# Side-chain replacements in a minibinder against HisH

The target was the imidazole glycerol phosphate synthase subunit HisH from Pseudomonadota.

Target sequence: MNIAIIDYGSGNIRSAFKALERARNDLNIIGSVQVVDKPKDVDQATHIILPGVGAFGDCIRALNNLEGMRDALDKAVIREGKPFLGICVGMQLLSKLGIEFGEHSGLGWLNSKVIPIEPTHPDMKIPHMGWNDITISKTHPIFEGISNGDHVYFVHSYHMSCKNKQDIIATVNYGFPVIAAVGKENIVGVQFHPEKSQAKGLKCLQNFIKWRP

Starting binder sequence: QRRRSERERRERAERRRRYYSLLEKGILEYFDDFDLDDPKFRKLSPGSPAFKEIIKNASSEVKAAYEAYLDDENQ

Modelled complex:
């Protein structure tokens, strides 16, 4: 097993590395977790993780600046079907479009867009920051051993809007049902940070590295 | 006149969303070095002692963004 964490200059890389190494060790899986920035390392990976924090546009530009990386990701994920996990902005980048300080094209793997969280009542704070409970609306291997009401950690001010409702796996209530997780075939994304969500976040990461879509 | 008012509202909203981005990045980058099960962050939420410690050690831009976050009645 070779787990590749894509380092394009964004995301909680150190936390993700530590959490995935712990997940792999807890499962007694032989292999490696590697922080990578080159296409050939994606070609050799069995599992791909795209983290991301900050602005959608900054993240997609940084990813595009890695020569050959977009093509390597398309080959590995879309053509070869390797399991892929997007974390926070890494999930948002799955969309066709991000609307943040202008319009930005994403990876386009999901028929979705990323738009601002708009307050539905005066007590809502933006960003959505802190521990919140999720509602799992669709059975998915990533949530094995995780129940409705389990808490995970959120920090974001934009959210995904999916045209295909079948892609929605979980939601979080923050004035309205905000998408907390999405999935399609070998692709999964989470809006929360499993690498910071303690026991339940670790369980998500364990489930991902065991997953063979 | 309406066009001026709409432009001013858009500019204020854009500045507010830049503060959101600064706050998000500041919080997440601050604890990128922390282990998954560090007890300091077990209940990390705005107003908690751990969150206040993060803000205390943050840049002046992140602190200003947090003050705007606290004062915003209808973000």

All structures and binding effects here were predicted rather than measured, and they may be mistaken.

## Glu24Ile, Phe31Leu, Phe41Met

The binder received isoleucine in place of Glu24, leucine in place of Phe31 and methionine in place of Phe41. This mutant was predicted to bind better and became the parent sequence.

In the binder's first helix, Glu24 had hydrogen-bonded to target Ser157 while lying against Pro127, Val155 and His156. Isoleucine gave up the hydrogen bonds but kept the packing, probably suiting this largely nonpolar patch better than a charge. Leu31 retained target Lys196 but left Tyr153, while Met41 in the second helix settled against target Tyr153 and Trp131. No replacement could be credited alone.

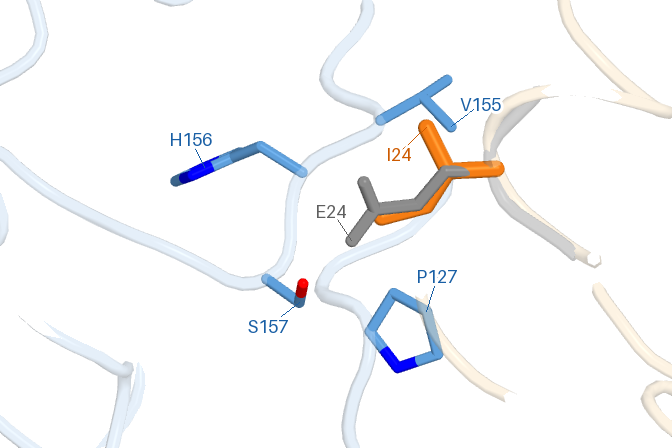
Isoleucine (orange) in place of binder Glu24 (gray), with target Pro127, Val155, His156 and Ser157 in blue. Each close-up shows one of several predicted models, with close polar atoms joined by dashes; only those that persist from model to model count as bonds in the text.

## Arg17Tyr, Tyr20Ala, Ser21Ala, Leu36Met

Tyrosine in place of Arg17, alanine in place of both Tyr20 and Ser21, and methionine in place of Leu36 gave a predicted gain. All were carried forward.

Binder Tyr17 gave up arginine's salt bridge to target Glu118, but kept Phe101 and Pro116 and added packing against Ile126, Ser157 and Tyr158. Shrinking residue 20, a helical turn away, may have made room for the ring. In the binder's loop, Met36 added a contact with target Ala19.

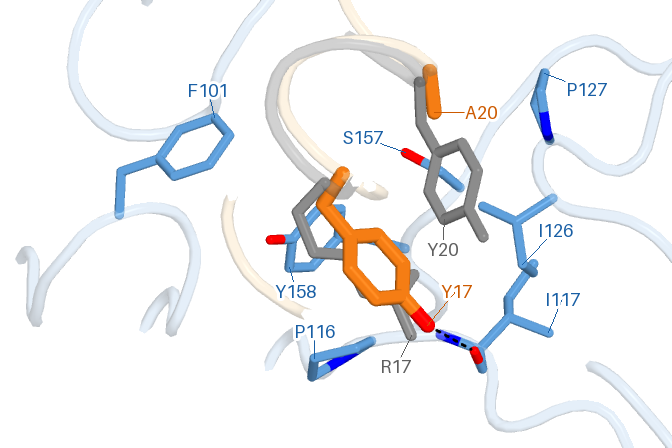
Tyrosine in place of Arg17 and alanine in place of Tyr20, near target Phe101, Ile126 and Tyr158.

## Ile27Val, Leu28Phe, Asp37Ile, Pro46Val

A mutant with valine in place of Ile27, phenylalanine in place of Leu28, isoleucine in place of Asp37 and valine in place of Pro46 was predicted to bind far worse.

Binder Leu28 had nestled among target Val53, Val155, His193 and Lys196. The larger ring lost Lys196 and a backbone hydrogen bond to target Asn12, suggesting a displaced helix. Ile37 could not keep the loop's salt bridge to target Arg22.

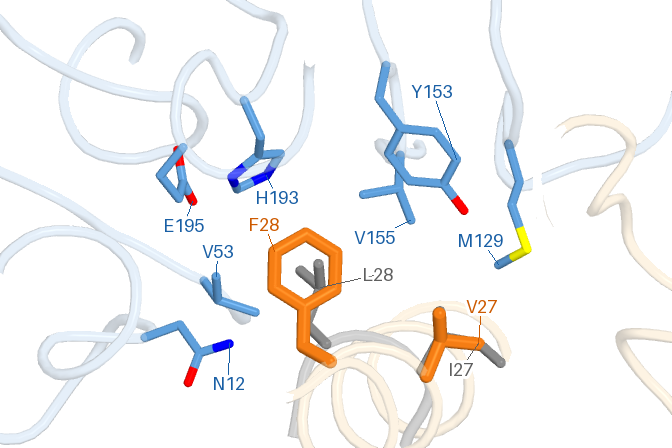
Phenylalanine in place of Leu28 and valine in place of Ile27, near target Val53, Met129 and Val155.

## Leu28Asp, Phe34Gln, Asp37Glu

Aspartate in place of Leu28, glutamine in place of Phe34 and glutamate in place of Asp37 brought a large predicted loss.

Binder Asp28 no longer reached target Val155, His193 or Lys196. Glu37 preserved the bridge to target Arg22, and Phe34 had made little contact, so a short, charged side chain in leucine's site was the likeliest cause.

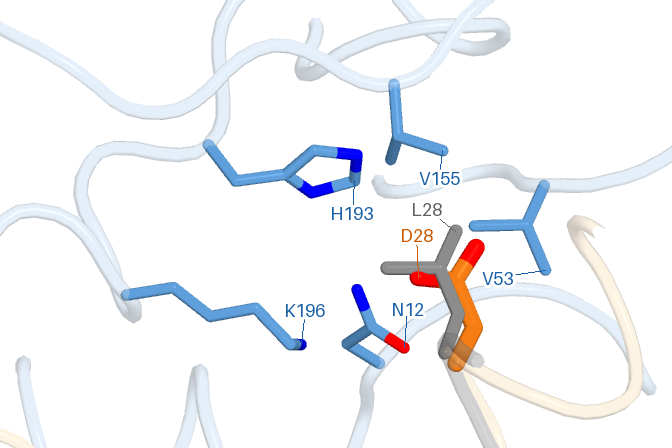
Aspartate in place of Leu28, near target Val53, Val155, His193 and Lys196.

## Leu28Met, Asp33Glu, Tyr69Gln

With methionine in place of Leu28, glutamate in place of Asp33 and glutamine in place of Tyr69, the design was predicted to bind worse.

Binder Met28 lost target Asn12 and Lys196, and Glu33 lost the salt bridge to target Arg14 despite its unchanged charge. In the fourth helix, Gln69 traded tyrosine's broad packing for a hydrogen bond to the backbone of target Ile126.

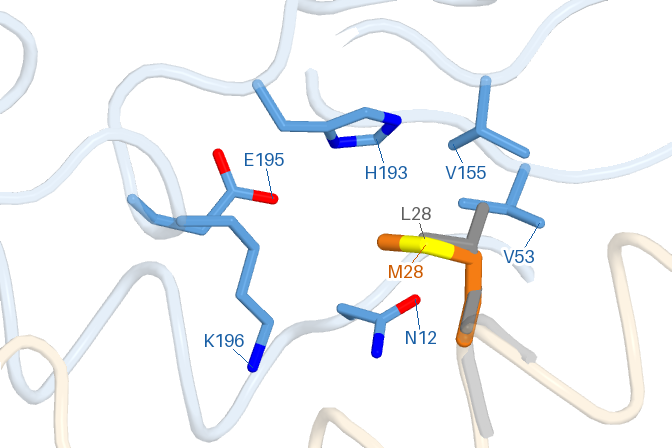
Methionine in place of Leu28, near target Asn12, Val53, Val155 and His193.

## Leu31Glu, Asp32Ser, Tyr69Phe

This mutant combined glutamate in place of Leu31, serine in place of Asp32 and phenylalanine in place of Tyr69. The predicted loss was large.

Binder Asp32 had hydrogen-bonded to the backbone of target Arg14 and Ser15, at the start of a helix, where exposed amide groups welcome a negative charge. Serine lost those bonds, a plausible cause. Phe69 kept tyrosine's contacts, and Glu31 added a hydrogen bond to target Tyr153.

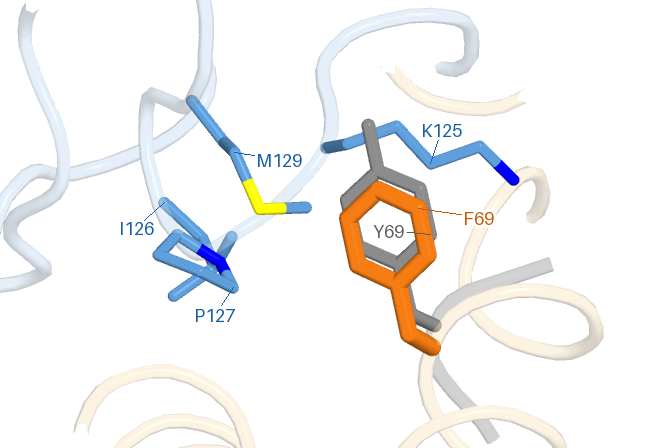
Phenylalanine in place of Tyr69, near target Lys125, Ile126, Pro127 and Met129.

## Glu14Val, Leu23Ile

Valine in place of Glu14 and isoleucine in place of Leu23 left predicted binding about the same, and the parent sequence was retained.

Binder Val14 picked up target Phe101, while Ile23 fell away from target Pro127 and Met129. These changes may have cancelled, or neither mattered much.

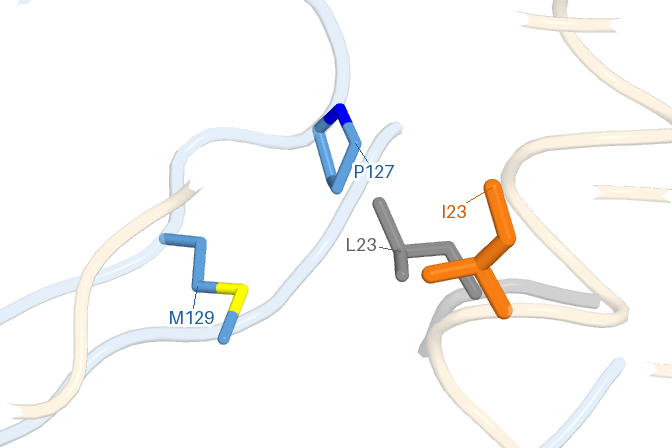
Isoleucine in place of Leu23, near target Pro127 and Met129.

## Tyr17Arg, Leu31Arg

Arginine in place of both Tyr17 and Leu31 produced a mutant predicted to bind far worse.

Binder Arg17 kept only target Phe101 and Tyr158. Arg31 made no lasting contact, perhaps because target Lys196, against which leucine had rested, repelled it. Neighbouring binder Asp32 also lost hydrogen bonds to the target backbone.

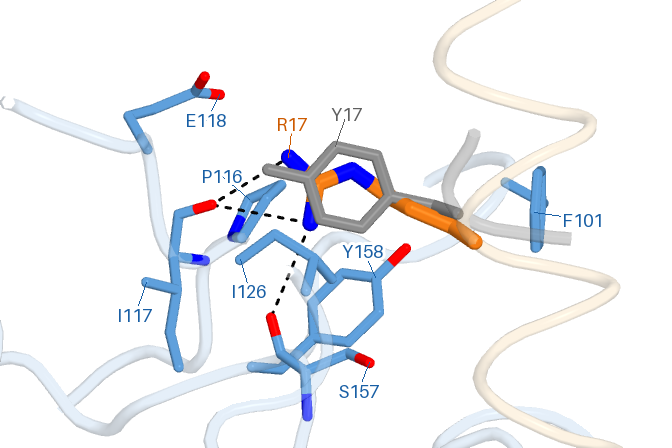
Arginine in place of Tyr17, near target Phe101, Pro116, Glu118 and Tyr158.

## Tyr17Phe, Ala20Gly, Leu28Tyr, Tyr69Asp

Phenylalanine in place of Tyr17, glycine in place of Ala20, tyrosine in place of Leu28 and aspartate in place of Tyr69 gave a large predicted loss.

The mutant could not be placed reliably on the target, so contacts offered no explanation. Glycine may have loosened the binder's helix, or Tyr28 may have been too bulky.

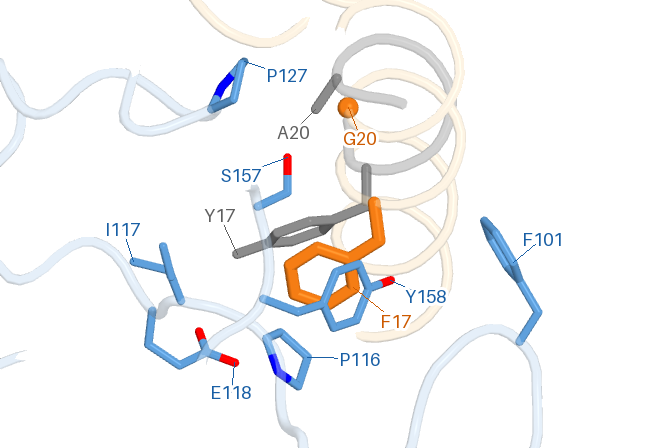
Phenylalanine in place of Tyr17 and glycine in place of Ala20, with target Phe101, Pro127 and Tyr158.

## Ala20Ser, Leu23Met, Met36Phe, Asp37Asn

The replacements were serine in place of Ala20, methionine in place of Leu23, phenylalanine in place of Met36 and asparagine in place of Asp37. The mutant was predicted to bind far worse.

In the binder's loop, neutral Asn37 lost the salt bridge to target Arg22, and Phe36 lost target Ala19. Met23 left target Met129. A new hydrogen bond from Ser20 to target Ser157 apparently did not compensate.

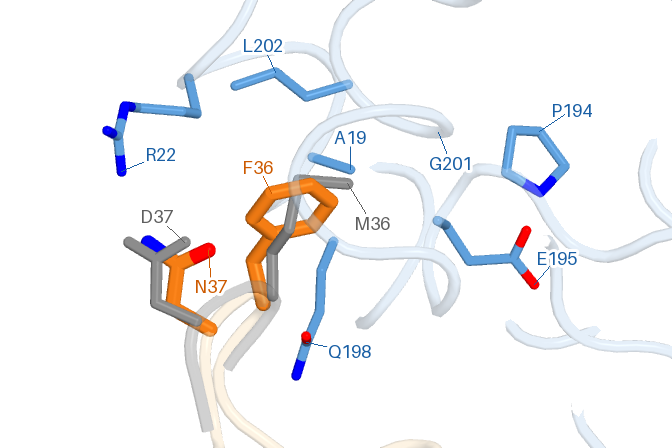
Phenylalanine in place of Met36 and asparagine in place of Asp37, near target Ala19, Arg22 and Gln198.

## Ala20Gln, Asp37Met, Met41Leu

Glutamine in place of Ala20, methionine in place of Asp37 and leucine in place of Met41 led to a large predicted loss.

Binder Gln20 reached target Ser157 while Tyr17 lost its hold on target Ile117, Ile126 and Ser157, suggesting that the two binder side chains competed for space. Met37 gave up the bridge to target Arg22, and Leu41 no longer lay against target Trp131 and Tyr153.

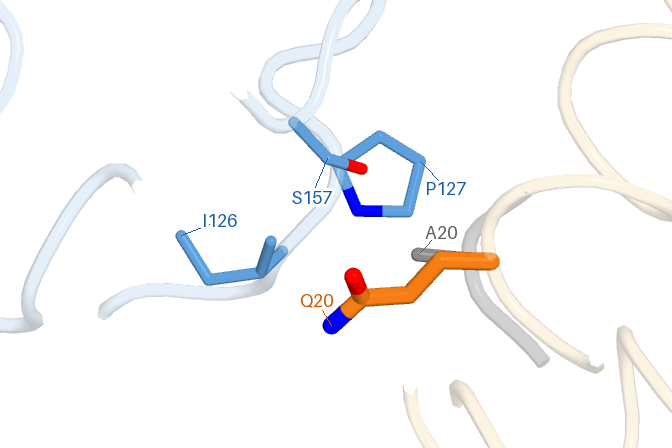
Glutamine in place of Ala20, near target Ile126, Pro127 and Ser157.

## Ala20Val, Leu28Val, Arg42Lys

With valine in place of both Ala20 and Leu28, and lysine in place of Arg42, the mutant was predicted to bind worse.

Binder Val20 and Lys42 kept their predecessors' partners. Val28 touched only target Val53, so it was probably too short to fill leucine's site.

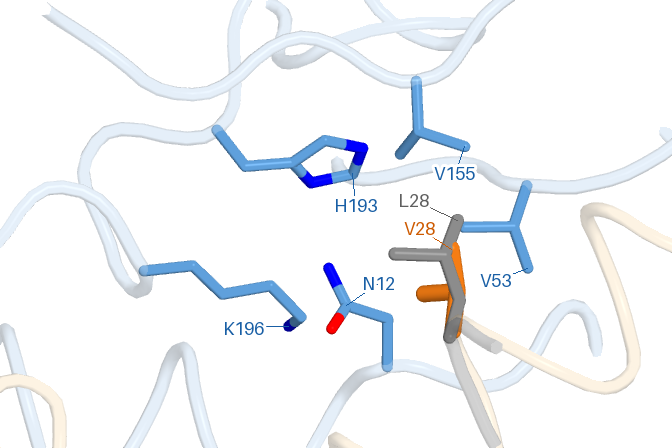
Valine in place of Leu28, near target Val53, Val155, His193 and Lys196.

## Ile24Tyr, Asp38Asn, Met41Trp

Tyrosine in place of Ile24, asparagine in place of Asp38 and tryptophan in place of Met41 came with a large predicted loss.

No dependable arrangement of the complex emerged, leaving the cause uncertain. Binder Ile24 and Met41 had already sat against the target, and large rings there may have overcrowded the interface.

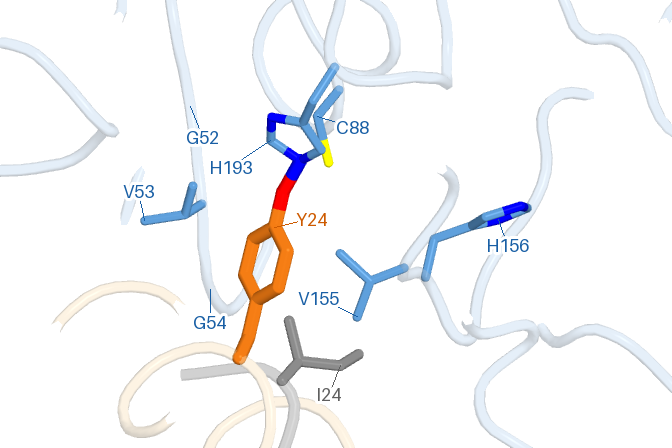
Tyrosine in place of Ile24, with target Val53, Cys88, Val155 and His156.

## Ser45Glu, Pro46Leu

A mutant with glutamate in place of Ser45 and leucine in place of Pro46 was predicted to bind better. It became the parent sequence.

In this binder loop, Pro46 had only grazed target Met129. Leucine lay against target Lys125, Pro127 and Met129 and formed a backbone-to-backbone hydrogen bond with Met129, possibly using the amide hydrogen that proline lacks. Glu45 made little contact, so Leu46 was the likelier contributor, though it was not tested alone.

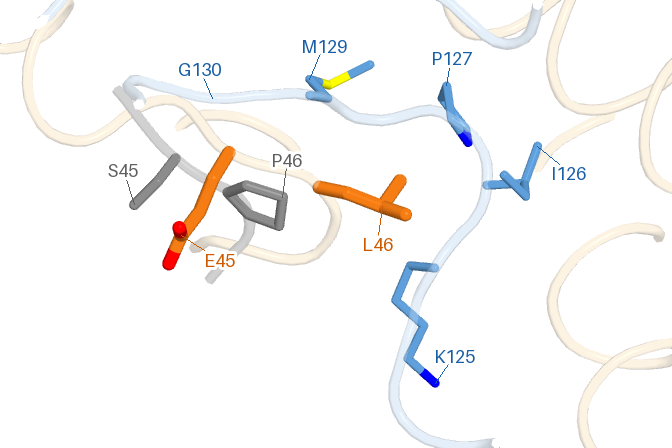
Leucine in place of Pro46 and glutamate in place of Ser45, near target Lys125, Pro127 and Met129.

## Ile27Met, Leu28Ile, Asp32Phe, Asp37Thr

Methionine in place of Ile27, isoleucine in place of Leu28, phenylalanine in place of Asp32 and threonine in place of Asp37 gave a large predicted loss.

The binder's position was too uncertain for contacts to be read. Chemically, Phe32 could not reproduce aspartate's side-chain hydrogen bonds, nor could Thr37 form a salt bridge with target Arg22.

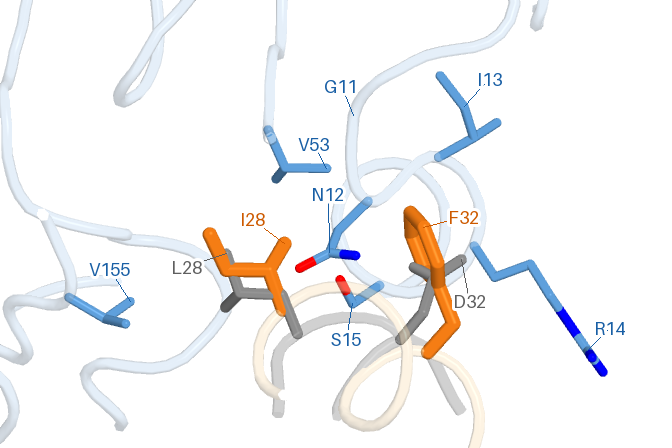
Phenylalanine in place of Asp32 and isoleucine in place of Leu28, overlaid on the parent's pose near target Asn12, Ser15 and Val53.

## Ile27Leu, Leu28Met, Asp33Thr, Arg42Ala

This mutant had leucine in place of Ile27, methionine in place of Leu28, threonine in place of Asp33 and alanine in place of Arg42. It was predicted to bind worse.

Binder Leu27 kept target Met129, but Met28 again lost target Lys196. Thr33 dropped a salt bridge to target Lys18, and Ala42 scarcely reached target Trp131 and Gln198, which arginine had engaged. The cost may have been shared.

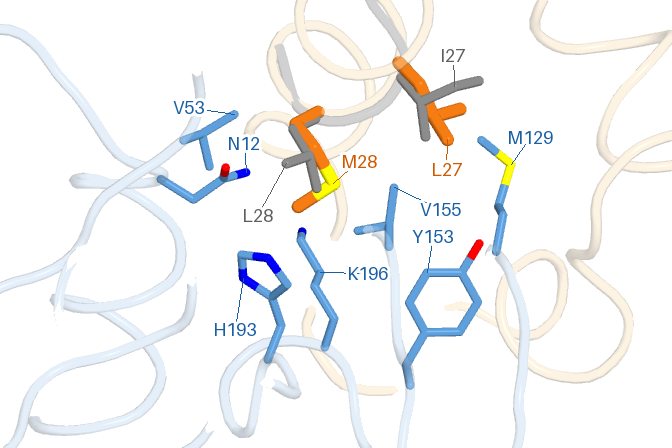
Methionine in place of Leu28 and leucine in place of Ile27, near target Val53, Met129 and His193.

## Leu28Glu, Met41Phe

Glutamate in place of Leu28 and phenylalanine in place of Met41 resulted in a predicted loss.

Binder Glu28 hydrogen-bonded to target Asn12 and Tyr153 but lost His193 and Lys196, and those bonds probably did not repay burying a charge. Phe41 kept methionine's partners, although nearby binder Leu44 and Leu46 lost backbone hydrogen bonds to the target.

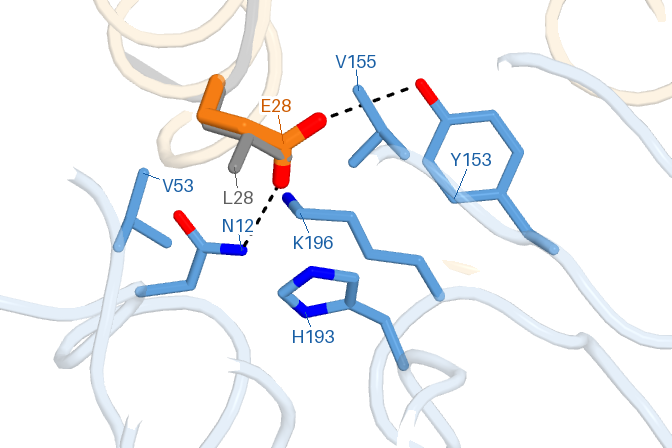
Glutamate in place of Leu28, near target Asn12, Val53, Tyr153 and Val155.

## Ile27Phe, Phe34Met, Glu45Asn

With phenylalanine in place of Ile27, methionine in place of Phe34 and asparagine in place of Glu45, the design was predicted to bind worse.

Each replacement added contacts: Phe27 with target Tyr153, Met34 with target Lys196, and Asn45 with target Gly130 and Trp131. However, binder Leu28 lost target Asn12 and Lys196, so the additions may have disturbed a more valuable fit.

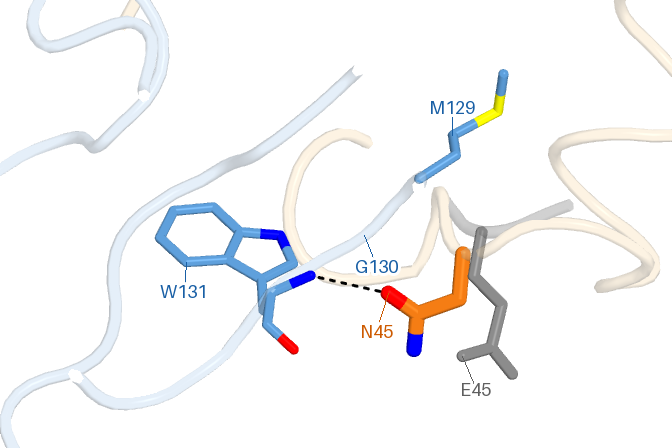
Asparagine in place of Glu45, near target Met129, Gly130 and Trp131.

## What the predictions favored

The best design, predicted to bind far better than the start, carried the replacements Tyr17, Ala20, Ala21, Ile24, Leu31, Met36, Met41, Glu45 and Leu46.

Final binder sequence: QRRRSERERRERAERRYRYAALLIKGILEYLDDFDMDDPKMRKLELGSPAFKEIIKNASSEVKAAYEAYLDDENQ

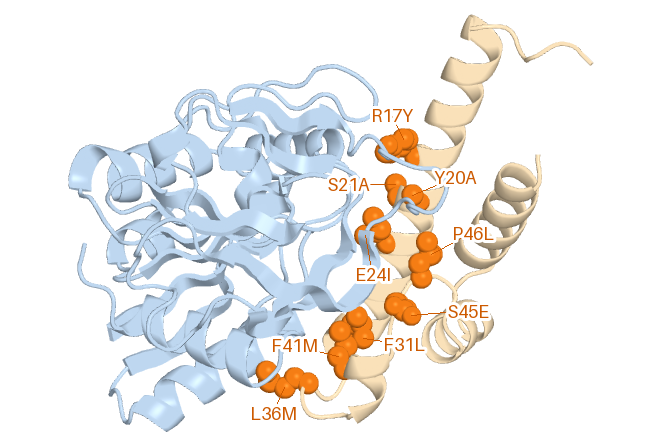
The whole final complex, with the target pale blue, the binder pale orange and side chains changed from the start as orange spheres.

Replacements always came in groups, so preferences at single positions remained inferences. Along the binder's first helix, the predictions favored tyrosine at 17 against target Phe101 and Tyr158, with a small alanine beside it at 20. They also favored aliphatic side chains: isoleucine at 24 against target Pro127 and Val155, leucine at 28 among target Val53, Val155 and His193, and leucine at 31 along target Lys196. Every mutant that replaced Leu28 showed a predicted loss.

Around the end of that helix, they favored aspartates: binder Asp32 capping the target helix at Ile13 to Ser15, Asp33 near target Arg14 and Lys18, and Asp37 opposite target Arg22. Further along, they favored methionine at 41 against target Trp131 and Tyr153, leucine at 46 on target Met129, and tyrosine at 69 on target Ile126.

The predictions argued against large rings at binder positions 24 and 28, charges at 28 and 31, extra bulk at 20, and removing the acids at 32, 33 and 37, even when a mutant made new contacts elsewhere.